A binder for this site on a Bacillaceae acylphosphatase has to cover helices, strands and loops where charged and polar side chains mingle with a few aliphatic ones. The chemical problem is to bury nonpolar surface while giving polar groups partners to replace the water they lose.

Target: MKTIHLIVHGHVQGVGFRYFAQTAALSEKVSGWVKNKEDGTVEAVAQGTENQLQSFVHTLRSGNRYARVEEIKVREADQNQAYADFKIIR

Starting nanobody: QVQLVESGGGVVQPGRSLRLSCAASGFTFSKYIMGWYRQAPGKQRELVASISGDDGSANYADSVKGRFTISRDNSKNTMYLQMNSLKPEDTAVYYCATLVLLSGWYYEYWGQGTQVTVSS

This is the structural model for those sequences.
């Protein structure tokens, strides 16, 4: 069980990306949260097995029909909190 | 230093096959999920297929299911994409990619790409 922190760069706000991320997280059995940042990026925290997290990031990197993902910056994060679901945070 | 090098692209007629290879070095290949992406002119890069390092589980984009097969040989640090029944819409630059954990960070690594052109 690992926790990662992600910043998604590109045309990723206002295009349904947070719902896309939540759907991907449910499919991969990944928990955490996702939110829009004021600088136009999308921030997420994701928690799961190494394989679940790698699959989650690969799925986000593909984008949805409306989002253009240019780069995802991913950092291993300290695991000091367990998440029960994957929430969109405003 | 992580390196990914694609090969096997070319120009082929519709209905023919190609096999792409991705030679990997500089990381523990068997630990990481590997992916094939493609980018057609004027389009966004899209995931074509991915393959797990631990059990070889594969996922495919709907547009290639039943025609493409991803595989890997961990003893040779090489991933493959067998592309059968090629169509003009498969024309793109194909990239292999992975995420590698180095010093607490996951880094995206991409090959330089190999061109696949399907035309009559």
């Amino acid at each position: 069980m690992k926790t990662i922190h992600l910043i998604v760069h590109g045309h990723v706000q206002g295009v349904g990306f947070r719902y896309f991320a939540q759907t991907a997280a449910l499919s991969e059995k990944v928990s955490g949260w996702v939110k829009n940042k004021e600088d136009g990026t999308v921030e997420a925290v994701a928690q799961g097995t190494e394989n679940q997290l790698q699959s989650f990031v690969h799925t986000l990197r593909s984008g949805n029909r409306y989002a253009r993902v240019e780069e995802i910056k991913v950092r291993e994060a300290d695991q000091n909190q367990a998440y029960a679901d994957f929430k969109i945070i405003r | 230093q992580v390196q990914l090098v694609e090969s096997g692209g070319g120009v082929v007629q519709p209905g023919r096959s190609l096999r792409l290879s991705c030679a990997a070095s500089g990381f523990t290949f068997s630990k990481y999920i590997m992916g094939w992406y493609r980018q057609a002119p004027g389009k966004q890069r899209e995931l074509v297929a991915s393959i797990s390092g631990d059990d070889g589980s594969a996922n495919y984009a709907d547009s290639v299911k039943g025609r493409f097969t991803i595989s890997r040989d961990n003893s040779k640090n090489t991933m493959y994409l067998q592309m059968n029944s090629l169509k003009p819409e498969d024309t793109a630059v194909y990239y292999c990619a992975t995420l590698v954990l180095l010093s607490g960070w996951y880094y995206e690594y991409w090959g330089q790409g190999t061109q696949v052109t399907v035309s009559s």

All structures and outcomes here are computed, not measured. Each variant is made from the best design so far, the parent, and compared with it. Swaps are always in the nanobody.

### Variant 1

Q: What does G35E + Y106F do?

A: Predicted affinity is lower, so the parent stays. In the binder, Gly35 grazes target His58, while Tyr106 hydrogen-bonds to target Lys2 and Glu50, lies against Val74 and pairs with its backbone. The variant cannot be placed reliably. Losing the tyrosine hydroxyl or crowding in a glutamate could each be responsible.

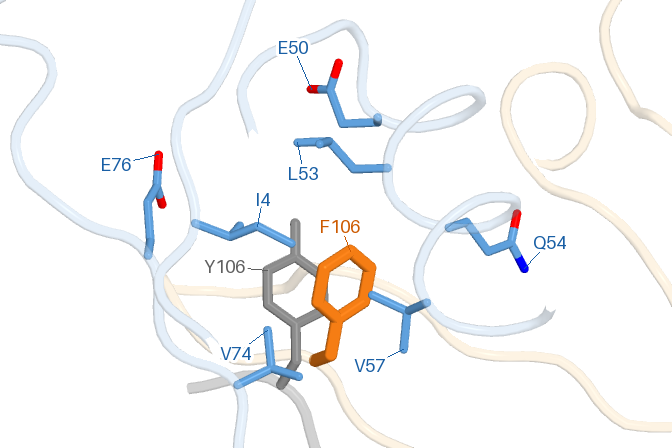
Y106F near target Glu50 and Val74, with the old side chain gray, the new one orange and target residues blue. The close-ups each come from a single predicted structure, whose polar contacts are dashed; the text counts only contacts that most of the models share.

### Variant 2

Q: How does Y32L, in CDR1, fare?

A: It is expected to be a weaker binder and is dropped. Binder Tyr32 only brushes target Gln54, and no dependable structure emerges with leucine, so the contacts do not explain the loss.

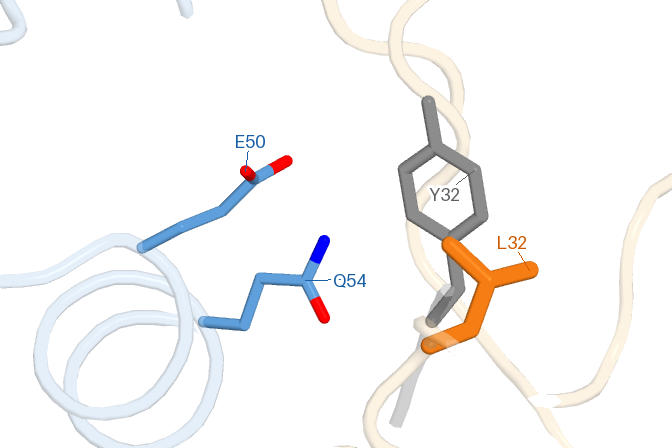
Y32L beside target Glu50 and Gln54.

### Variant 3

Q: What about a small amide there, Y32N?

A: Predicted affinity is again lower, and Tyr32 stays. What replaces its light contact with target Gln54 is uncertain. Since neither leucine nor asparagine substitutes, the ring may help shape the binder's own loop.

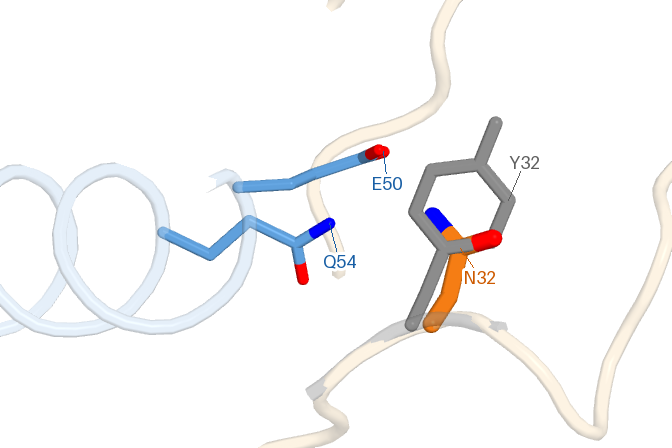
Y32N beside target Glu50 and Gln54.

### Variant 4

Q: What follows from Y106V, in CDR3?

A: A weaker binder is expected, and the swap is discarded. The modelled complex is unreliable, but valine is short and cannot make tyrosine's side-chain hydrogen bonds to target Lys2 and Glu50, a likely cost.

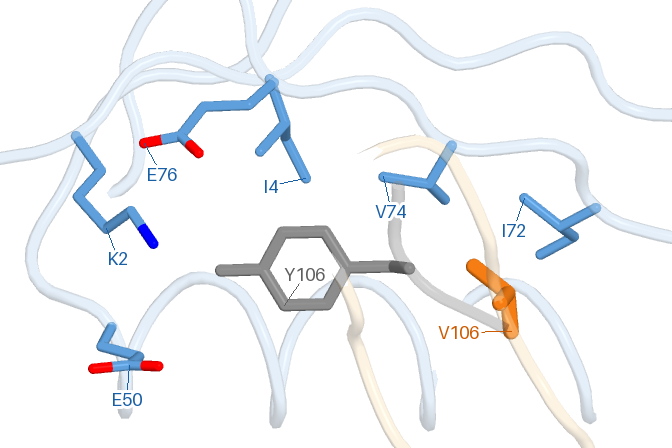
Y106V among target Lys2, Ile4, Glu50 and Val74.

### Variant 5

Q: How does K31Y + E108D compare?

A: Its predicted affinity is lower, so neither swap is kept. Binder Lys31 skims target Gln54, and binder Glu108 forms a salt bridge with target Arg61. Aspartate keeps the charge but may lack the reach. With no trustworthy structure, the new tyrosine is also a suspect.

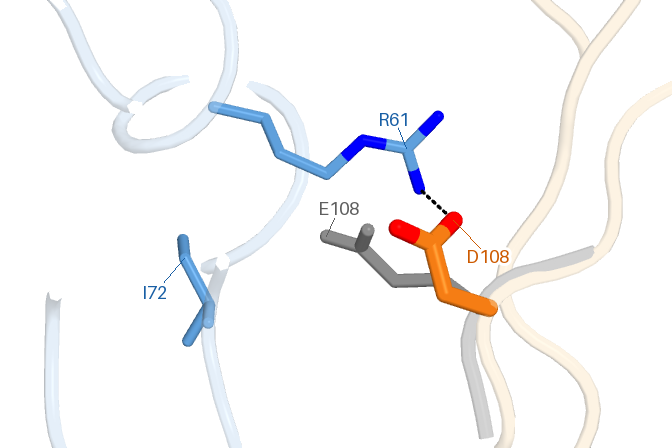
E108D near target Arg61 and Ile72.

### Variant 6

Q: What is the effect of W105F?

A: The variant is expected to bind more weakly, and the parent stands. Binder Trp105 rests on target Val74 and Arg75. Phenylalanine's placement is uncertain, but its smaller ring probably covers less of that strand.

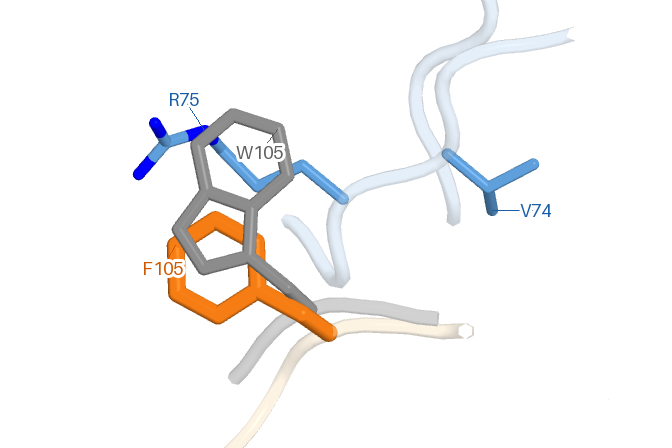
W105F beside target Val74 and Arg75.

### Variant 7

Q: What happens with Y106K?

A: Predicted affinity is lower, and Tyr106 remains. Lysine could in principle pair with target Glu50, but it would bring like charge toward Lys2 and offers no ring to lay on Val74. This is inference, as the binding geometry is unresolved.

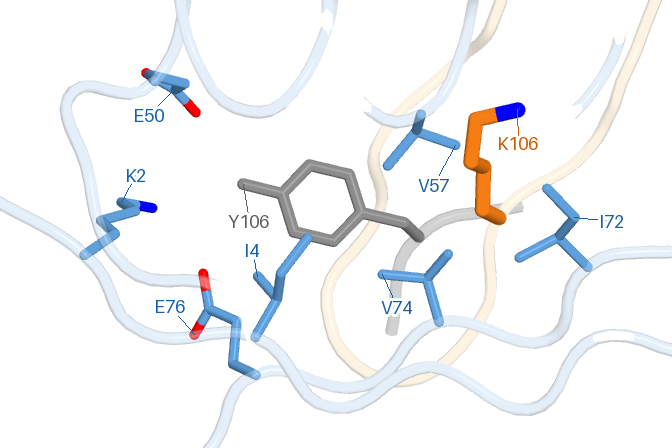
Y106K among target Lys2, Glu50 and Val74.

### Variant 8

Q: How does L101D, in CDR3, turn out?

A: It is expected to be a weaker binder and is set aside. Binder Leu101 lies against target Glu76. The new contacts are unknown, but repulsion between neighbouring carboxylates is plausible.

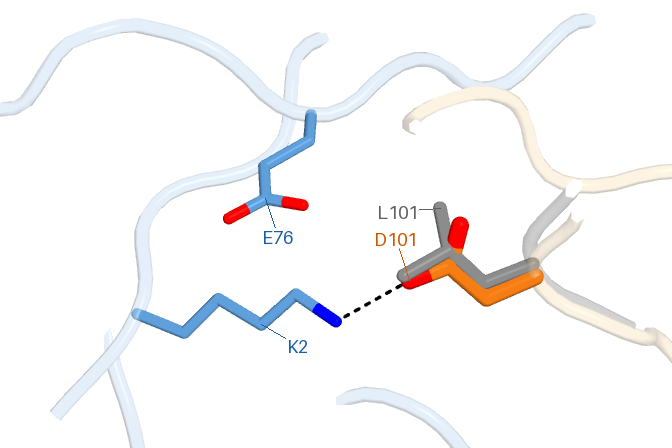
L101D near target Lys2 and Glu76.

### Variant 9

Q: What comes of L99I + G104Y?

A: Predicted affinity is lower, leaving the parent in place. Binder Leu99 contacts target Val57, and binder Gly104 hydrogen-bonds to target Glu76, backbone to backbone. No clear arrangement emerges for the variant. That pairing may need glycine's flexibility, or isoleucine's branching may fit poorly.

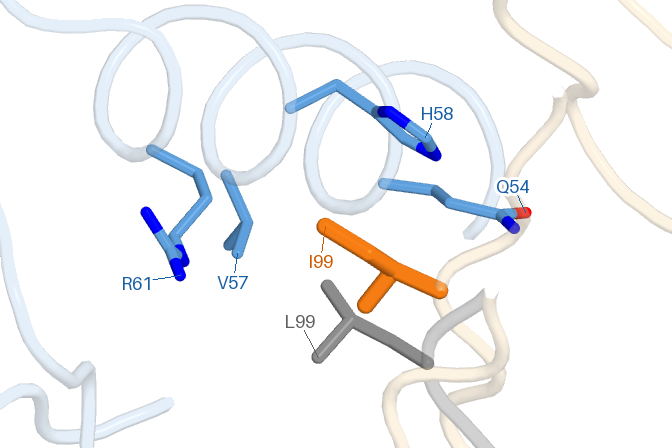
L99I near target Val57, His58 and Arg61.

### Variant 10

Q: What does T98H do?

A: Weaker binding is predicted, so Thr98 stays. This CDR3 residue has only marginal contact with target His58, and its replacement cannot be located with confidence. The contacts leave the result unexplained.

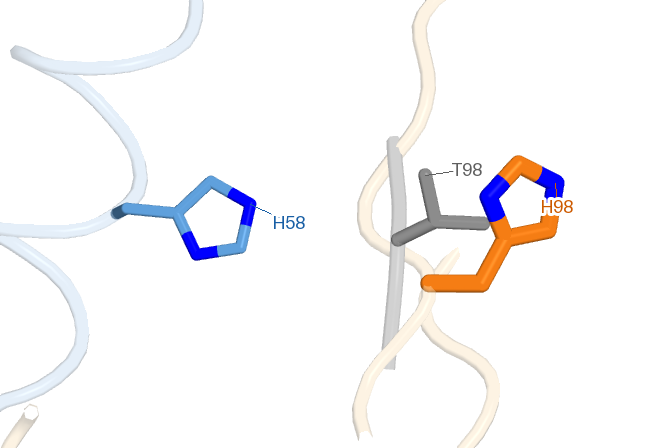
T98H beside target His58.

### Variant 11

Q: How does L101H fare?

A: It is expected to be a stronger binder and becomes the parent. Where leucine merely leans on target Glu76, binder His101 hydrogen-bonds to it. A donor seems to suit this carboxylate, consistent with the loss seen with aspartate.

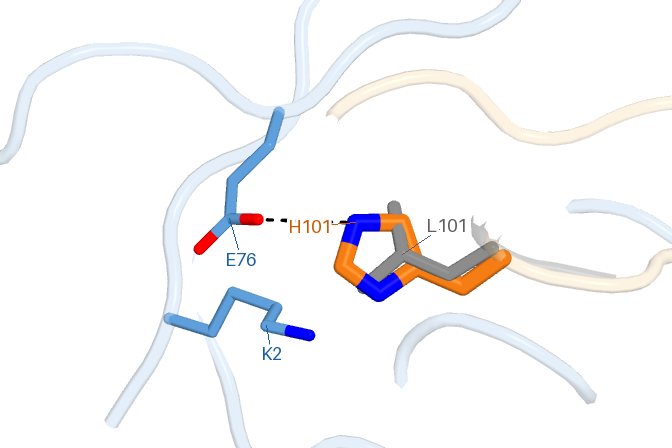
L101H near target Lys2 and Glu76.

### Variant 12

Q: What follows from K31R + L102R?

A: Predicted affinity is about unchanged, and the parent is retained. In this parent, the backbone of Lys31 hydrogen-bonds to target Gln54, whereas Arg31 only grazes it. Binder position 102 makes no lasting target contact as leucine or arginine, so neither new side chain appears to find a partner.

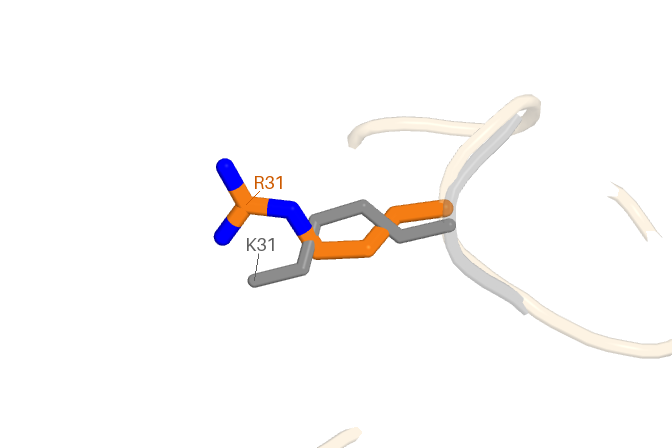
K31R, with no target residue close enough to be drawn.

### Variant 13

Q: What is the effect of N59L, in CDR2?

A: Predicted affinity is lower, and the swap is dropped. Binder Asn59 lightly touches target Ser55, while leucine brushes Glu28 and Ser55. Elsewhere, binder Tyr106 loses its packing against target Glu50. A nonpolar group may be a poor match for this polar patch.

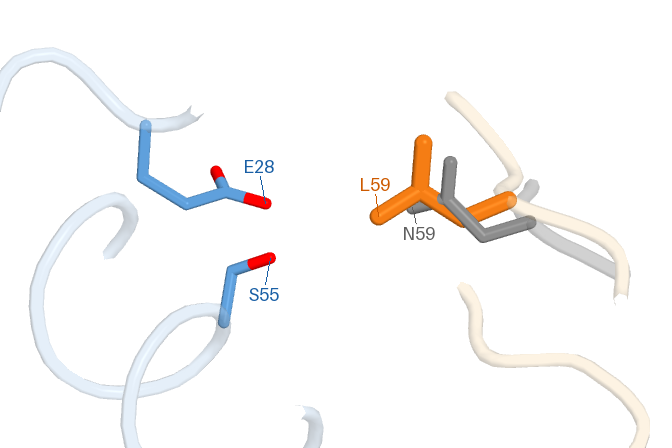
N59L beside target Glu28 and Ser55.

### Variant 14

Q: How does G35Y + Y106H compare?

A: A far weaker binder is expected, and the parent stays. Binder Gly35 sits at the edge of target His58. The parent's Tyr106 covers target Ile4, Glu50 and Val74 while keeping its hydrogen bonds. Histidine may not span this site, and Tyr35 may crowd the helix, but no reliable structure separates these possibilities.

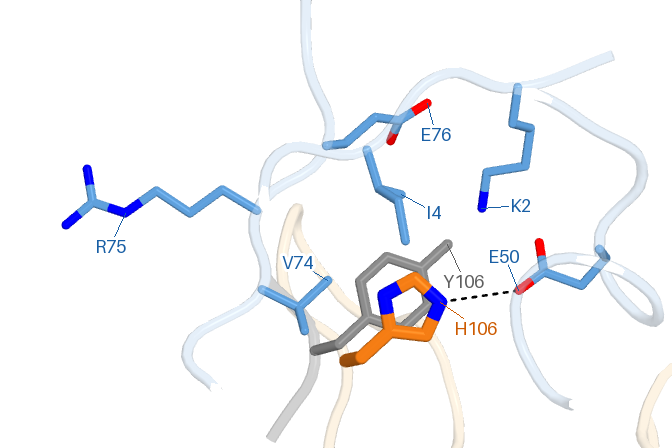
Y106H among target Lys2, Ile4, Glu50 and Val74.

### Variant 15

Q: What happens with I33V, in CDR1?

A: Predicted affinity is far higher, making this the parent. Binder Ile33 lies against target Gln54, Ser55 and His58. Valine trades Ser55 for Asn51 and keeps the backbone hydrogen bonds to Gln54 and His58.

Elsewhere, the backbones of binder Leu47 and Gly53 gain hydrogen bonds to target Ser62 and Asn51, respectively, and binder Asp54 settles against Asn51. Removing a single carbon may let the nanobody seat better along the helix.

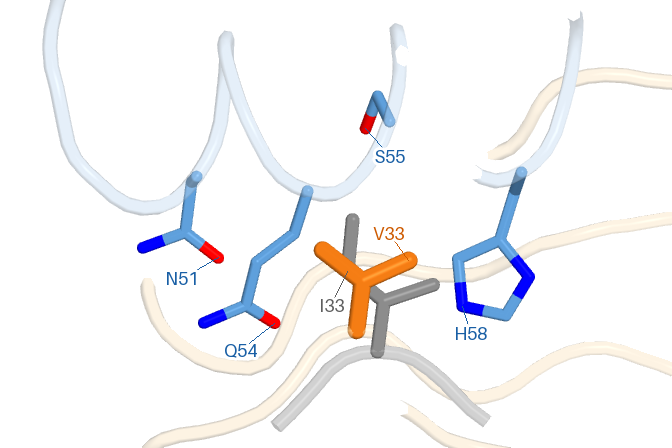
I33V against target Asn51, Gln54, Ser55 and His58.

### Variant 16

Q: What comes of L99W + H101N?

A: The variant is expected to be a stronger binder, and both swaps are carried forward. Binder Leu99 meets target Val57, while Trp99 extends over His58 and Arg61 as well. Binder Asn101 preserves histidine's hydrogen bond to target Glu76.

The backbone of binder Lys31 also picks up a hydrogen bond to target Gln54, and binder Tyr106 gains contact with target Arg75. The broad indole is a plausible source of the gain, but neither swap is tested alone.

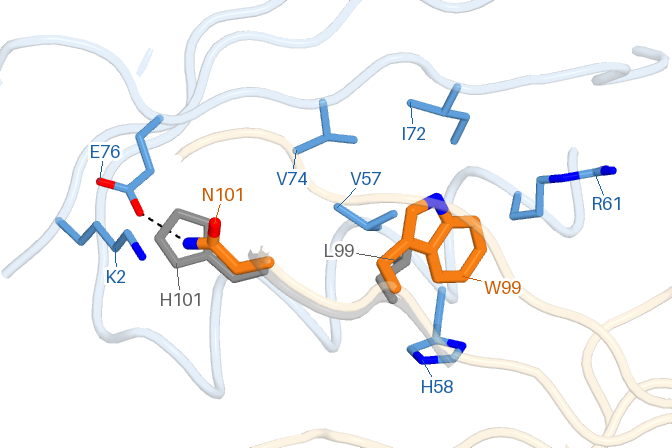
L99W + H101N near target Val57, His58, Arg61 and Glu76.

### Variant 17

Q: How does V33P + G35R turn out?

A: Predicted affinity is far lower, so the parent stands. The nanobody shifts on the target. Its Pro33 rests on target Glu50, giving up valine's packing and backbone hydrogen bonds along the helix. Where binder Gly35 skims target His58, Arg35 hydrogen-bonds to Asn51 and Ser55 and lies along Gln54 and Ser55.

Binder Trp99 picks up target Leu53 and Gln54, and binder Tyr106 reaches target Glu76. However, binder Lys31 and Tyr37 lose their hydrogen bonds to target Gln54 and His58, respectively. Proline's missing backbone NH, arginine's bulk or both may force the shift.

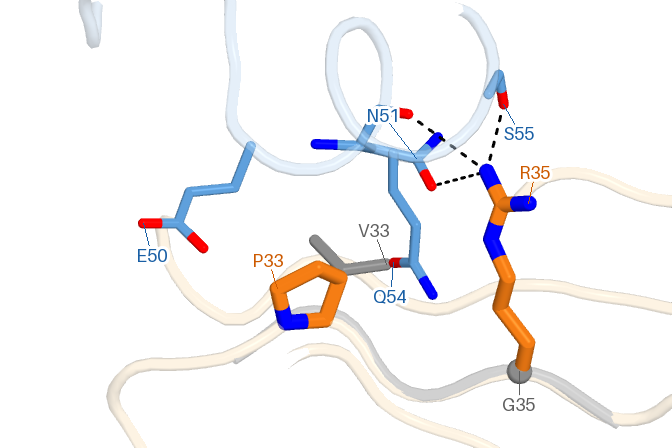
V33P + G35R near target Glu50, Asn51, Gln54 and Ser55, with the old binder laid onto the new pose.

### The best design

Variant 16 is the best overall, differing from the start by I33V + L99W + L101N. Its predicted affinity is far higher than the starting nanobody's, and its interface is modelled with confidence.

Final nanobody: QVQLVESGGGVVQPGRSLRLSCAASGFTFSKYVMGWYRQAPGKQRELVASISGDDGSANYADSVKGRFTISRDNSKNTMYLQMNSLKPEDTAVYYCATWVNLSGWYYEYWGQGTQVTVSS

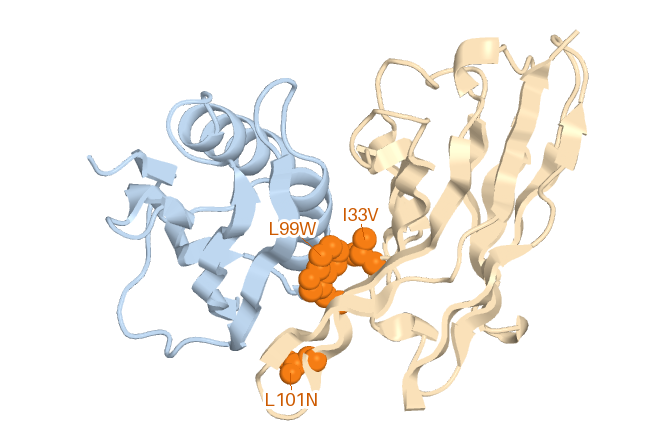
The final complex, with the target pale blue, the binder pale orange and side chains that differ from the start as orange spheres.

### What this target wants

Along the target helix from Asn51 to Ser62, the predictions favor a compact valine at binder position 33. They also favor a broad tryptophan at 99, though it is tested only alongside Asn101. Binder Tyr37 hydrogen-bonds to target His58, while binder Glu108 and Trp110 meet target Arg61 with opposite charge and an aromatic face.

Along the target strand from Val74 to Glu76, they favor a hydrogen-bond donor, histidine or asparagine, at binder position 101, and a large ring at 105. Binder Gly104 and Tyr106 pair with the strand's backbone, and tyrosine's combination of ring and hydroxyl outranks every replacement tried.

The predictions argue against an acid at binder position 101, leucine at 59, histidine at 98, and giving up the large rings of Tyr32, Trp105 or Tyr106. Keeping Gly35 and avoiding proline at 33 also look prudent, although those swaps always come paired with another.